Nanobody mutations against antibiotic biosynthesis monooxygenase

The target is antibiotic biosynthesis monooxygenase from Hyphomicrobiales.

Target sequence: MIVSLIATLMAHPETREELFRLLVDQVGPTRAEHGCIDYNLHIDASDPCVFVFYENWESQADLDAHMKMPHLEPLLSQIDRLLAKPIEMWRLQPAELAATG

Starting nanobody, numbered sequentially along the chain: EVQLVESGGGVVQPGGSLRLSCAASGFTSSLDRMYWYRQAAGIERELIASITDDGSTNYADSVKGRFTISRDNSENTMYLQMNSLRAEDTGLYYCVKLYLAPVSPGFDPVKTHWGQGTLVTVSS

All structures and binding effects here are computed predictions that experiments would have to confirm.

1. R33W, S56Y and F107R together are predicted to strengthen binding over the starting design. In CDR1, Trp33 gives up arginine's salt bridge to target Glu73 but keeps a hydrogen bond to the Met67 backbone and spreads across Lys68, Met69, Glu73 and Leu76. In CDR2, Tyr56 newly reaches target Pro70 and Glu73. In CDR3, Arg107 keeps phenylalanine's contact with target Trp90 but loses Glu88. Broader aromatic coverage may explain the gain, though no mutation is isolated. This mutant becomes the running best.

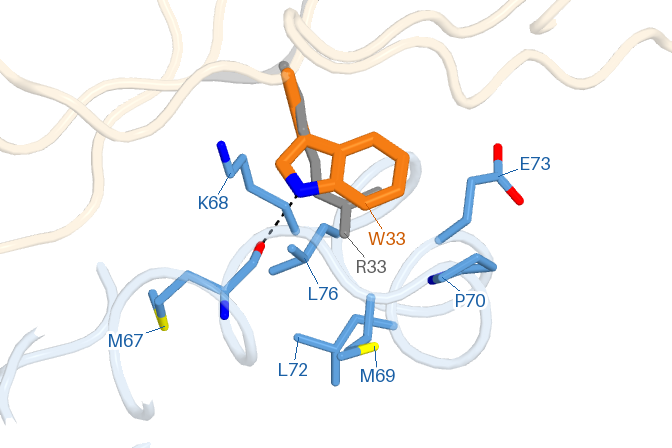
R33W, with the old side chain in gray, the new one in orange, and target residues including Met67, Lys68, Glu73 and Leu76 in blue. These views use one predicted model apiece and draw its polar contacts as dashes; the description keeps to bonds found in a majority of the models.

2. The mutant with S50G, G106A and D108S is predicted to bind more weakly than the running best and is dropped. In CDR2, Gly50 loses serine's hydrogen bond to target Glu73. In CDR3, Ala106 keeps the backbone bond to target Arg91, and Ser108 makes one to target Met89. The missing Ser50 hydroxyl is a plausible cause, but the effects cannot be separated.

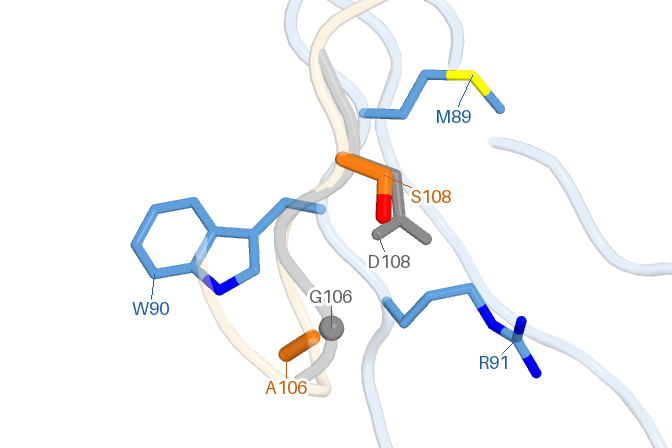
G106A and D108S beside target Met89, Trp90 and Arg91.

3. S30P is predicted to weaken binding greatly and is not kept. Ser30 in CDR1 has no stable target contact in this model of the running best, and the mutant cannot be placed reliably on the target, so contacts offer no explanation. Proline might distort the loop by restricting its backbone.

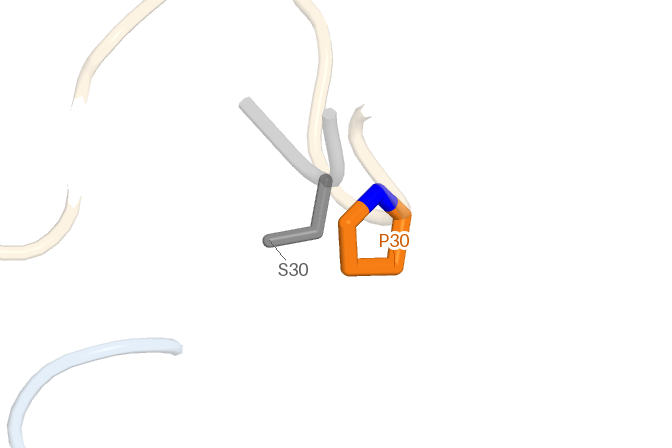
S30P, with the mutant laid onto the earlier design's pose.

4. With P109V, the nanobody is predicted to bind more tightly. Pro109 in CDR3 only grazes target Pro86 and Ile87, whereas Val109 rests against Glu88 on a target strand, although binder Lys111 loses its contact with Pro86. Valine favors an extended backbone, which may suit a loop running alongside that strand. The mutation joins the running best.

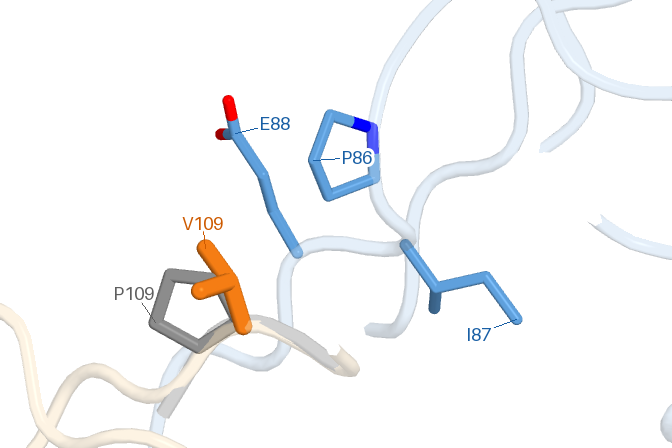
P109V beside target Pro86, Ile87 and Glu88.

5. Y35G leaves predicted binding about the same. Removing this CDR1 ring costs a hydrogen bond to the backbone of target Leu76 and contact with Ser77. Binder Trp33 picks up target Ser77 while losing Met67, Lys68 and Met69. The tyrosine appears dispensable, though the contacts do not explain why these losses cost so little. The running best keeps Tyr35.

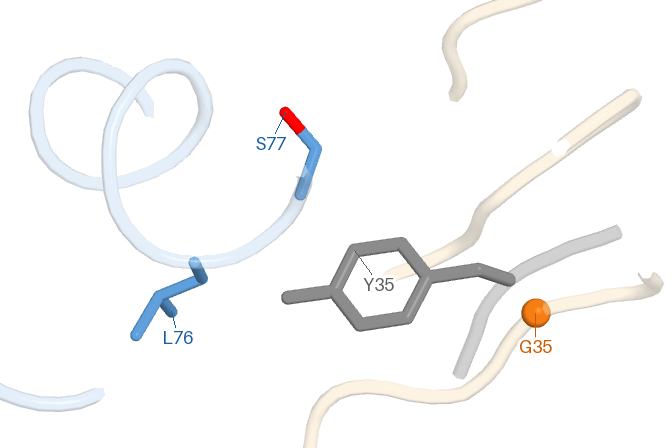
Y35G beside target Leu76 and Ser77.

6. Combining W33H, G106E and V110Y is predicted to weaken binding. His33 retains target Met67 and Lys68 but no longer covers Met69, Leu72, Glu73 or Leu76. In CDR3, Glu106 adds a salt bridge to target Arg91, and Tyr110 extends beyond target Ile87 to Leu76 and Met89. These gains may fail to repay the smaller ring at 33, or the tyrosine may itself fit poorly. None is carried forward.

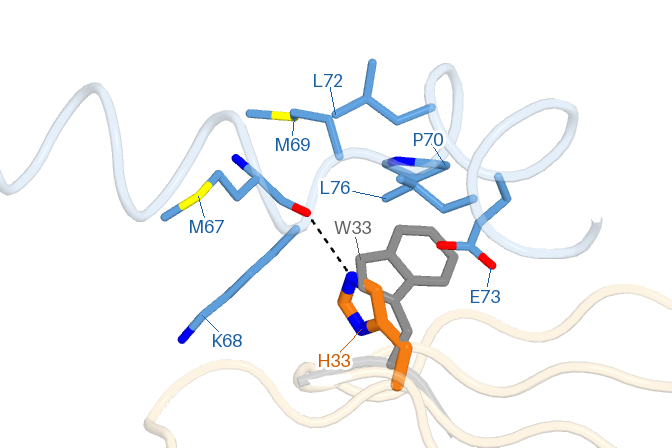
W33H with target residues including Met67, Lys68, Met69, Glu73 and Leu76.

7. The Y35R mutant is predicted to bind more weakly, so Tyr35 stays. Arg35 trades tyrosine's contacts with target Leu76 and Ser77 for a salt bridge to Glu73. Nearby, binder Trp33 loses target Met69, framework Tyr37 loses its bond to target Ser77, and binder Leu98 loses target Ile79. Since glycine is tolerated here, the cost probably comes from accommodating a long, charged side chain more than from losing the ring.

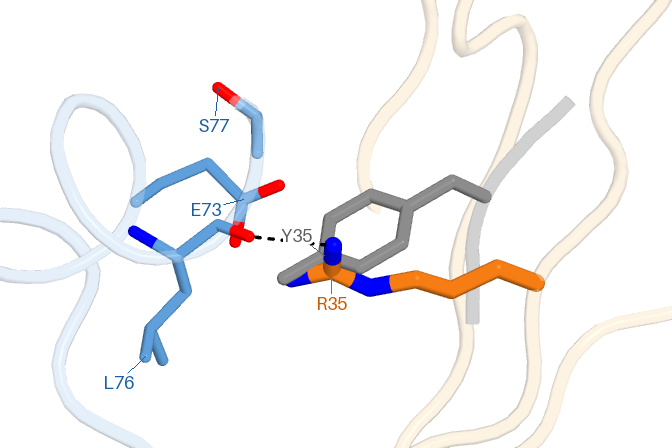
Y35R beside target Glu73, Leu76 and Ser77.

8. S50K is predicted to weaken binding sharply and is discarded. Ser50 only brushes target Glu73 in this comparison, while Lys50 lies against it and forms a salt bridge. Binder Arg107 also pairs with target Glu88. These gains do not explain the result, but lysine may be too large for the site or costly to remove from water.

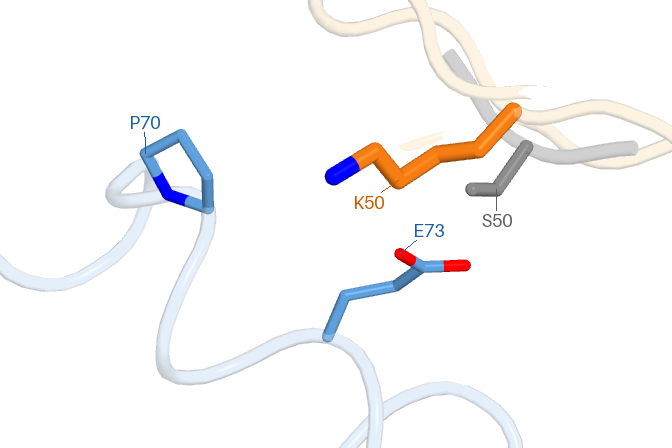
S50K beside target Pro70 and Glu73.

9. Predicted binding is essentially unchanged by G106R. Arg106 keeps the backbone hydrogen bond to target Arg91 and also leans against that residue, while binder Arg107 gains a salt bridge to target Glu88. Position 106 seems to contribute through its backbone, which glycine already supplies. The running best stands.

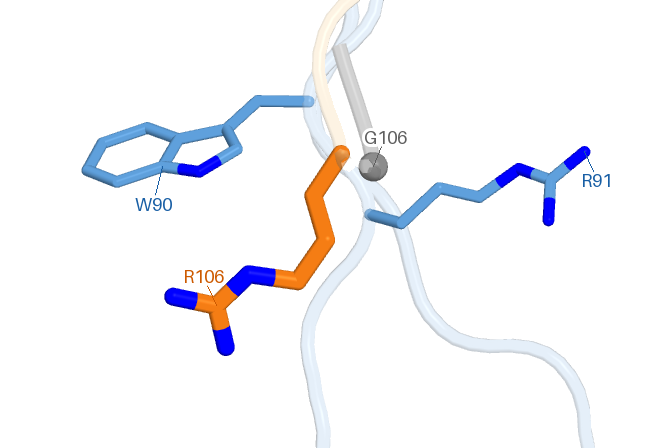
G106R beside target Trp90 and Arg91.

10. Together, S30P, W33Y and R107P are predicted to weaken binding and are not adopted. Pro30 touches target Asp64 but lacks the hydrogen bond Ser30 makes in this comparison. Tyr33 bonds to the backbone of target Met69 instead of Met67 and covers less of the site. Pro107 meets target Glu88, Met89 and Trp90, but neighboring binder Gly106 loses its backbone bond to target Arg91. Any of these could contribute, and it is unclear why the loss is milder than with S30P alone.

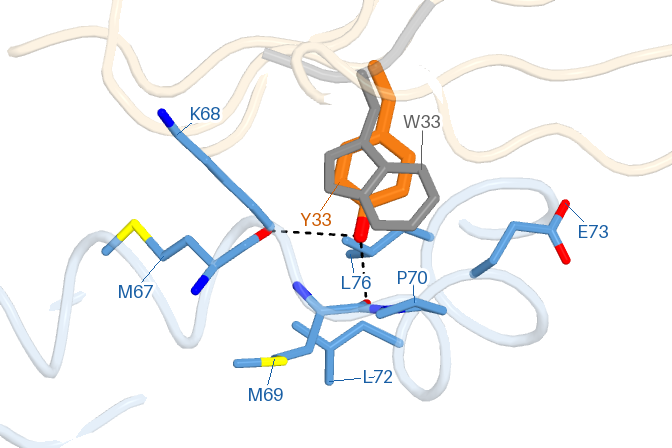
W33Y with target residues including Met67, Met69, Glu73 and Leu76.

11. T52N is predicted to strengthen binding. Thr52 in CDR2 hardly reaches target Lys68, whereas Asn52 hydrogen bonds to its backbone. The amide extends farther than threonine's hydroxyl and probably closes the gap with little added bulk. Binder Ser50 also settles against target Glu73, and binder Thr112 against target Ile79. Asn52 is carried into the running best.

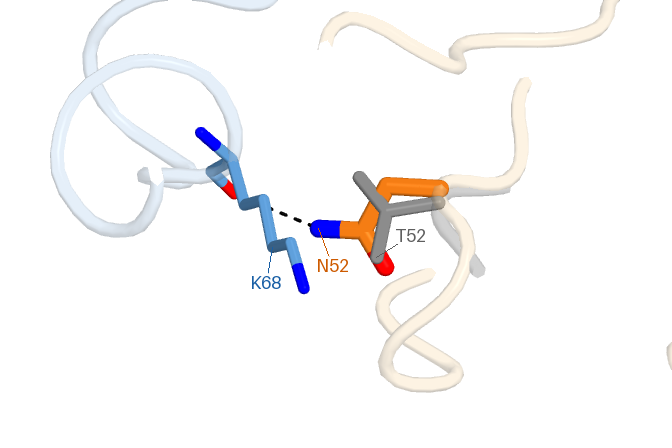
T52N beside target Lys68.

12. The G106Y mutant is predicted to bind about as tightly as the running best. Tyr106 rests against target Arg91 and preserves the backbone bond that glycine makes to it. As with arginine, the extra contact seems to add little, and Gly106 stays.

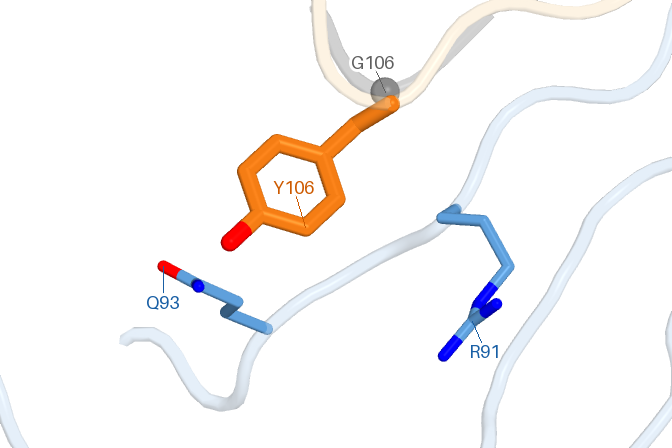
G106Y beside target Arg91 and Gln93.

13. With W33Y, R107P and V109T, the nanobody is predicted to bind far more weakly. Tyr33 again loses target Met67 and Lys68. Pro107 forfeits arginine's salt bridge to target Glu88, and the bond from binder Gly106 to target Arg91 disappears again. Thr109 only skims target Pro86 and Glu88, where valine sits closely, and binder Asp54 loses a salt bridge to target Lys68. Loosening both the helical and strand sides of the site may explain the large loss. The mutant is dropped.

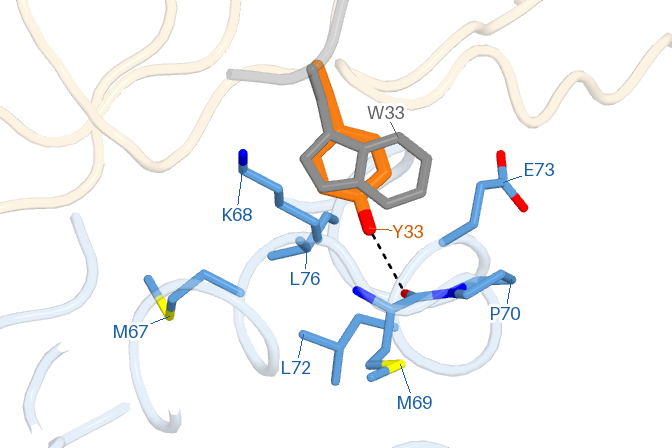
W33Y near target Met67, Lys68, Met69, Glu73 and Leu76.

14. L31Y, S50D and L98I are jointly predicted to weaken binding, leaving the running best in place. In CDR1, Tyr31 adds target Leu76 to the existing Met67 contact, while CDR3 Ile98 keeps target Leu76 and Ile79. Asp50 replaces a hydrogen bond to target Glu73 with a nearby like charge. Repulsion is a reasonable suspect, but binder Ser30 and Tyr35 also lose hydrogen bonds, so a shifted CDR1 may contribute.

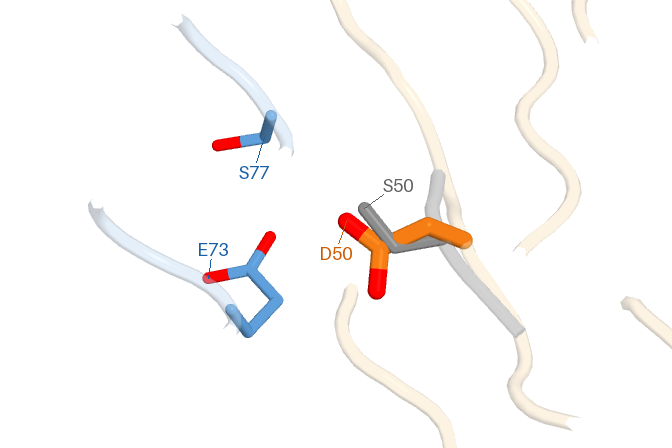
S50D beside target Glu73 and Ser77.

15. Y56V gives a mutant predicted to bind more weakly. Val56 still touches target Pro70 but falls short of Glu73, and binder Ser50 and Thr112 lose close contact with target Glu73 and Ile79, respectively. This single mutation suggests that tyrosine helps by spanning both Pro70 and Glu73 on the target. Tyr56 is retained.

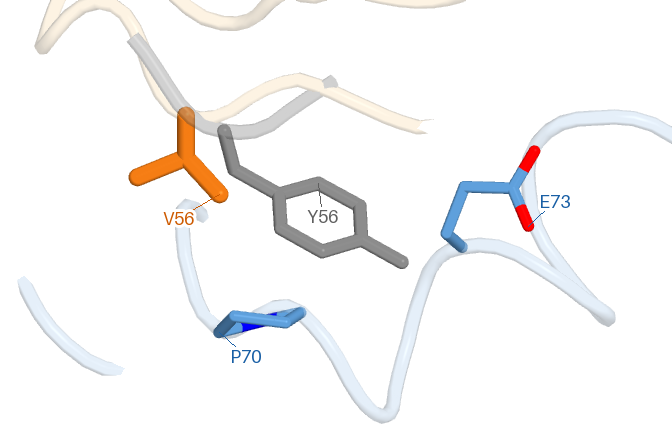
Y56V beside target Pro70 and Glu73.

16. The combination of Y35L, D108H and V110F is predicted to weaken binding greatly and is set aside. Leu35 touches target Ser77 but loses tyrosine's hydrogen bonds to the Leu76 and Ser77 backbones. His108 and Phe110 keep their backbone bonds to target Met89 and Ile87, and the Phe110 ring also reaches target Met67 and Leu76. Because Y35G is tolerated, losing the tyrosine seems an insufficient explanation. Crowding at 110 would fit both this mutant and the one containing V110Y, but neither isolates it.

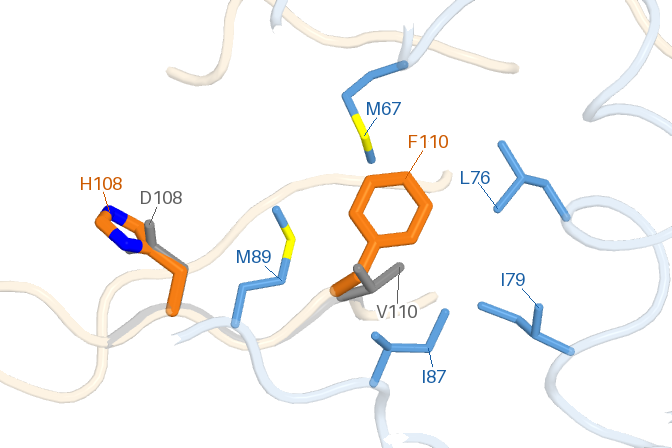
V110F and D108H with target Met67, Leu76, Ile79, Ile87 and Met89.

17. A mutant carrying W33I, L98V and D108W is predicted to bind more weakly. Of tryptophan's target partners, Ile33 retains only Leu76, and the shorter Val98 scarcely reaches target Leu76 and Ile79. Trp108 keeps the backbone bond to target Met89 and adds contact with Arg91. Reduced coverage of the target's helical surface probably outweighs that addition. None of the three is kept.

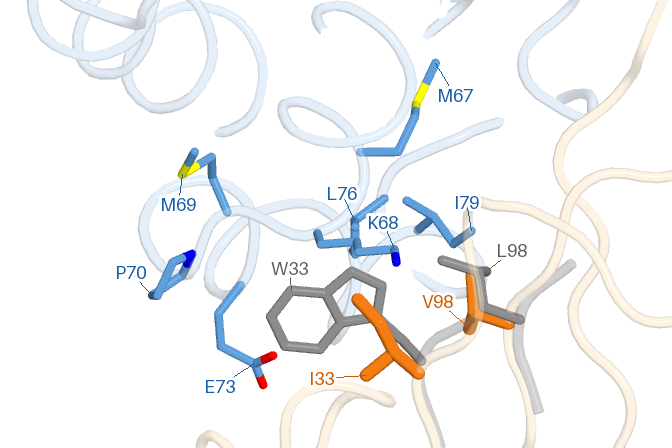
W33I and L98V with target residues including Met67, Glu73, Leu76 and Ile79.

18. G106W makes no appreciable difference to predicted binding. Trp106 maintains the backbone bond to target Arg91 and lies against that residue, while binder Val109 loses target Pro86. Even this large ring seems to be accommodated without benefit, and the running best keeps glycine.

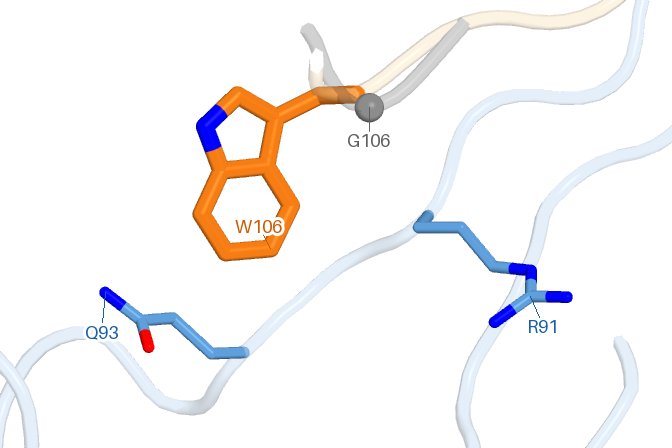
G106W beside target Arg91 and Gln93.

The overall best is mutant 11, which carries R33W, T52N, S56Y, F107R and P109V. It is predicted to bind far more tightly than the starting design, with a confidently modelled interface.

Final sequence: EVQLVESGGGVVQPGGSLRLSCAASGFTSSLDWMYWYRQAAGIERELIASINDDGYTNYADSVKGRFTISRDNSENTMYLQMNSLRAEDTGLYYCVKLYLAPVSPGRDVVKTHWGQGTLVTVSS

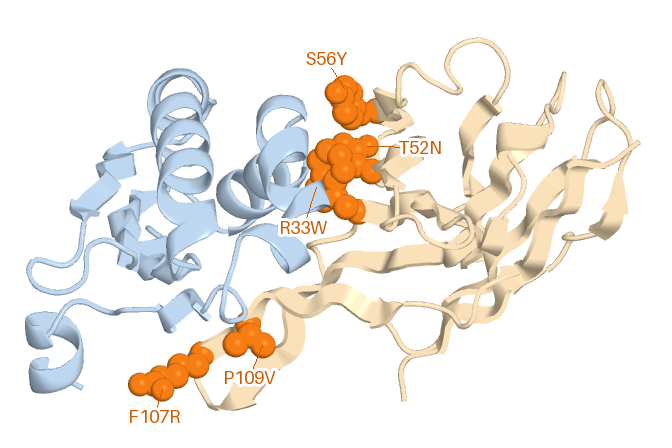
The final complex, with the target in pale blue, the binder in pale orange, and side chains that differ from the start as orange spheres.

Against the mostly helical target surface from Asp64 to Asp80, the predictions favor broad aromatic side chains supported by compact polar ones. Binder Trp33 covers target Lys68, Met69, Glu73 and Leu76, binder Tyr56 spans target Pro70 and Glu73, and binder Asn52 bonds to the target's Lys68 backbone. Single mutations support Tyr56 and Asn52, while the case for Trp33, and for Leu98 against target Leu76 and Ile79, rests on combined ones. Binder position 50 appears to suit a small, neutral hydrogen bond donor. Binder Asp53 and Asp54 pair with target Lys68, and binder Thr112 and Trp114 bond to target Asp80, though their importance is untested.

Along target Ile87 to Arg91, the predictions favor backbone pairing through binder positions 106, 108 and 110, with valine preferred to proline at 109. Arg107 meets target Glu88 and Trp90, but its own contribution is not isolated. Larger side chains at 106 bring no predicted gain.

In the binder, the predictions argue against proline at 30, arginine at 35 and lysine at 50, even though the last two form salt bridges with target Glu73. Less certainly, they disfavor aspartate at 50, smaller residues at 33, proline at 107 and aromatic rings at 110.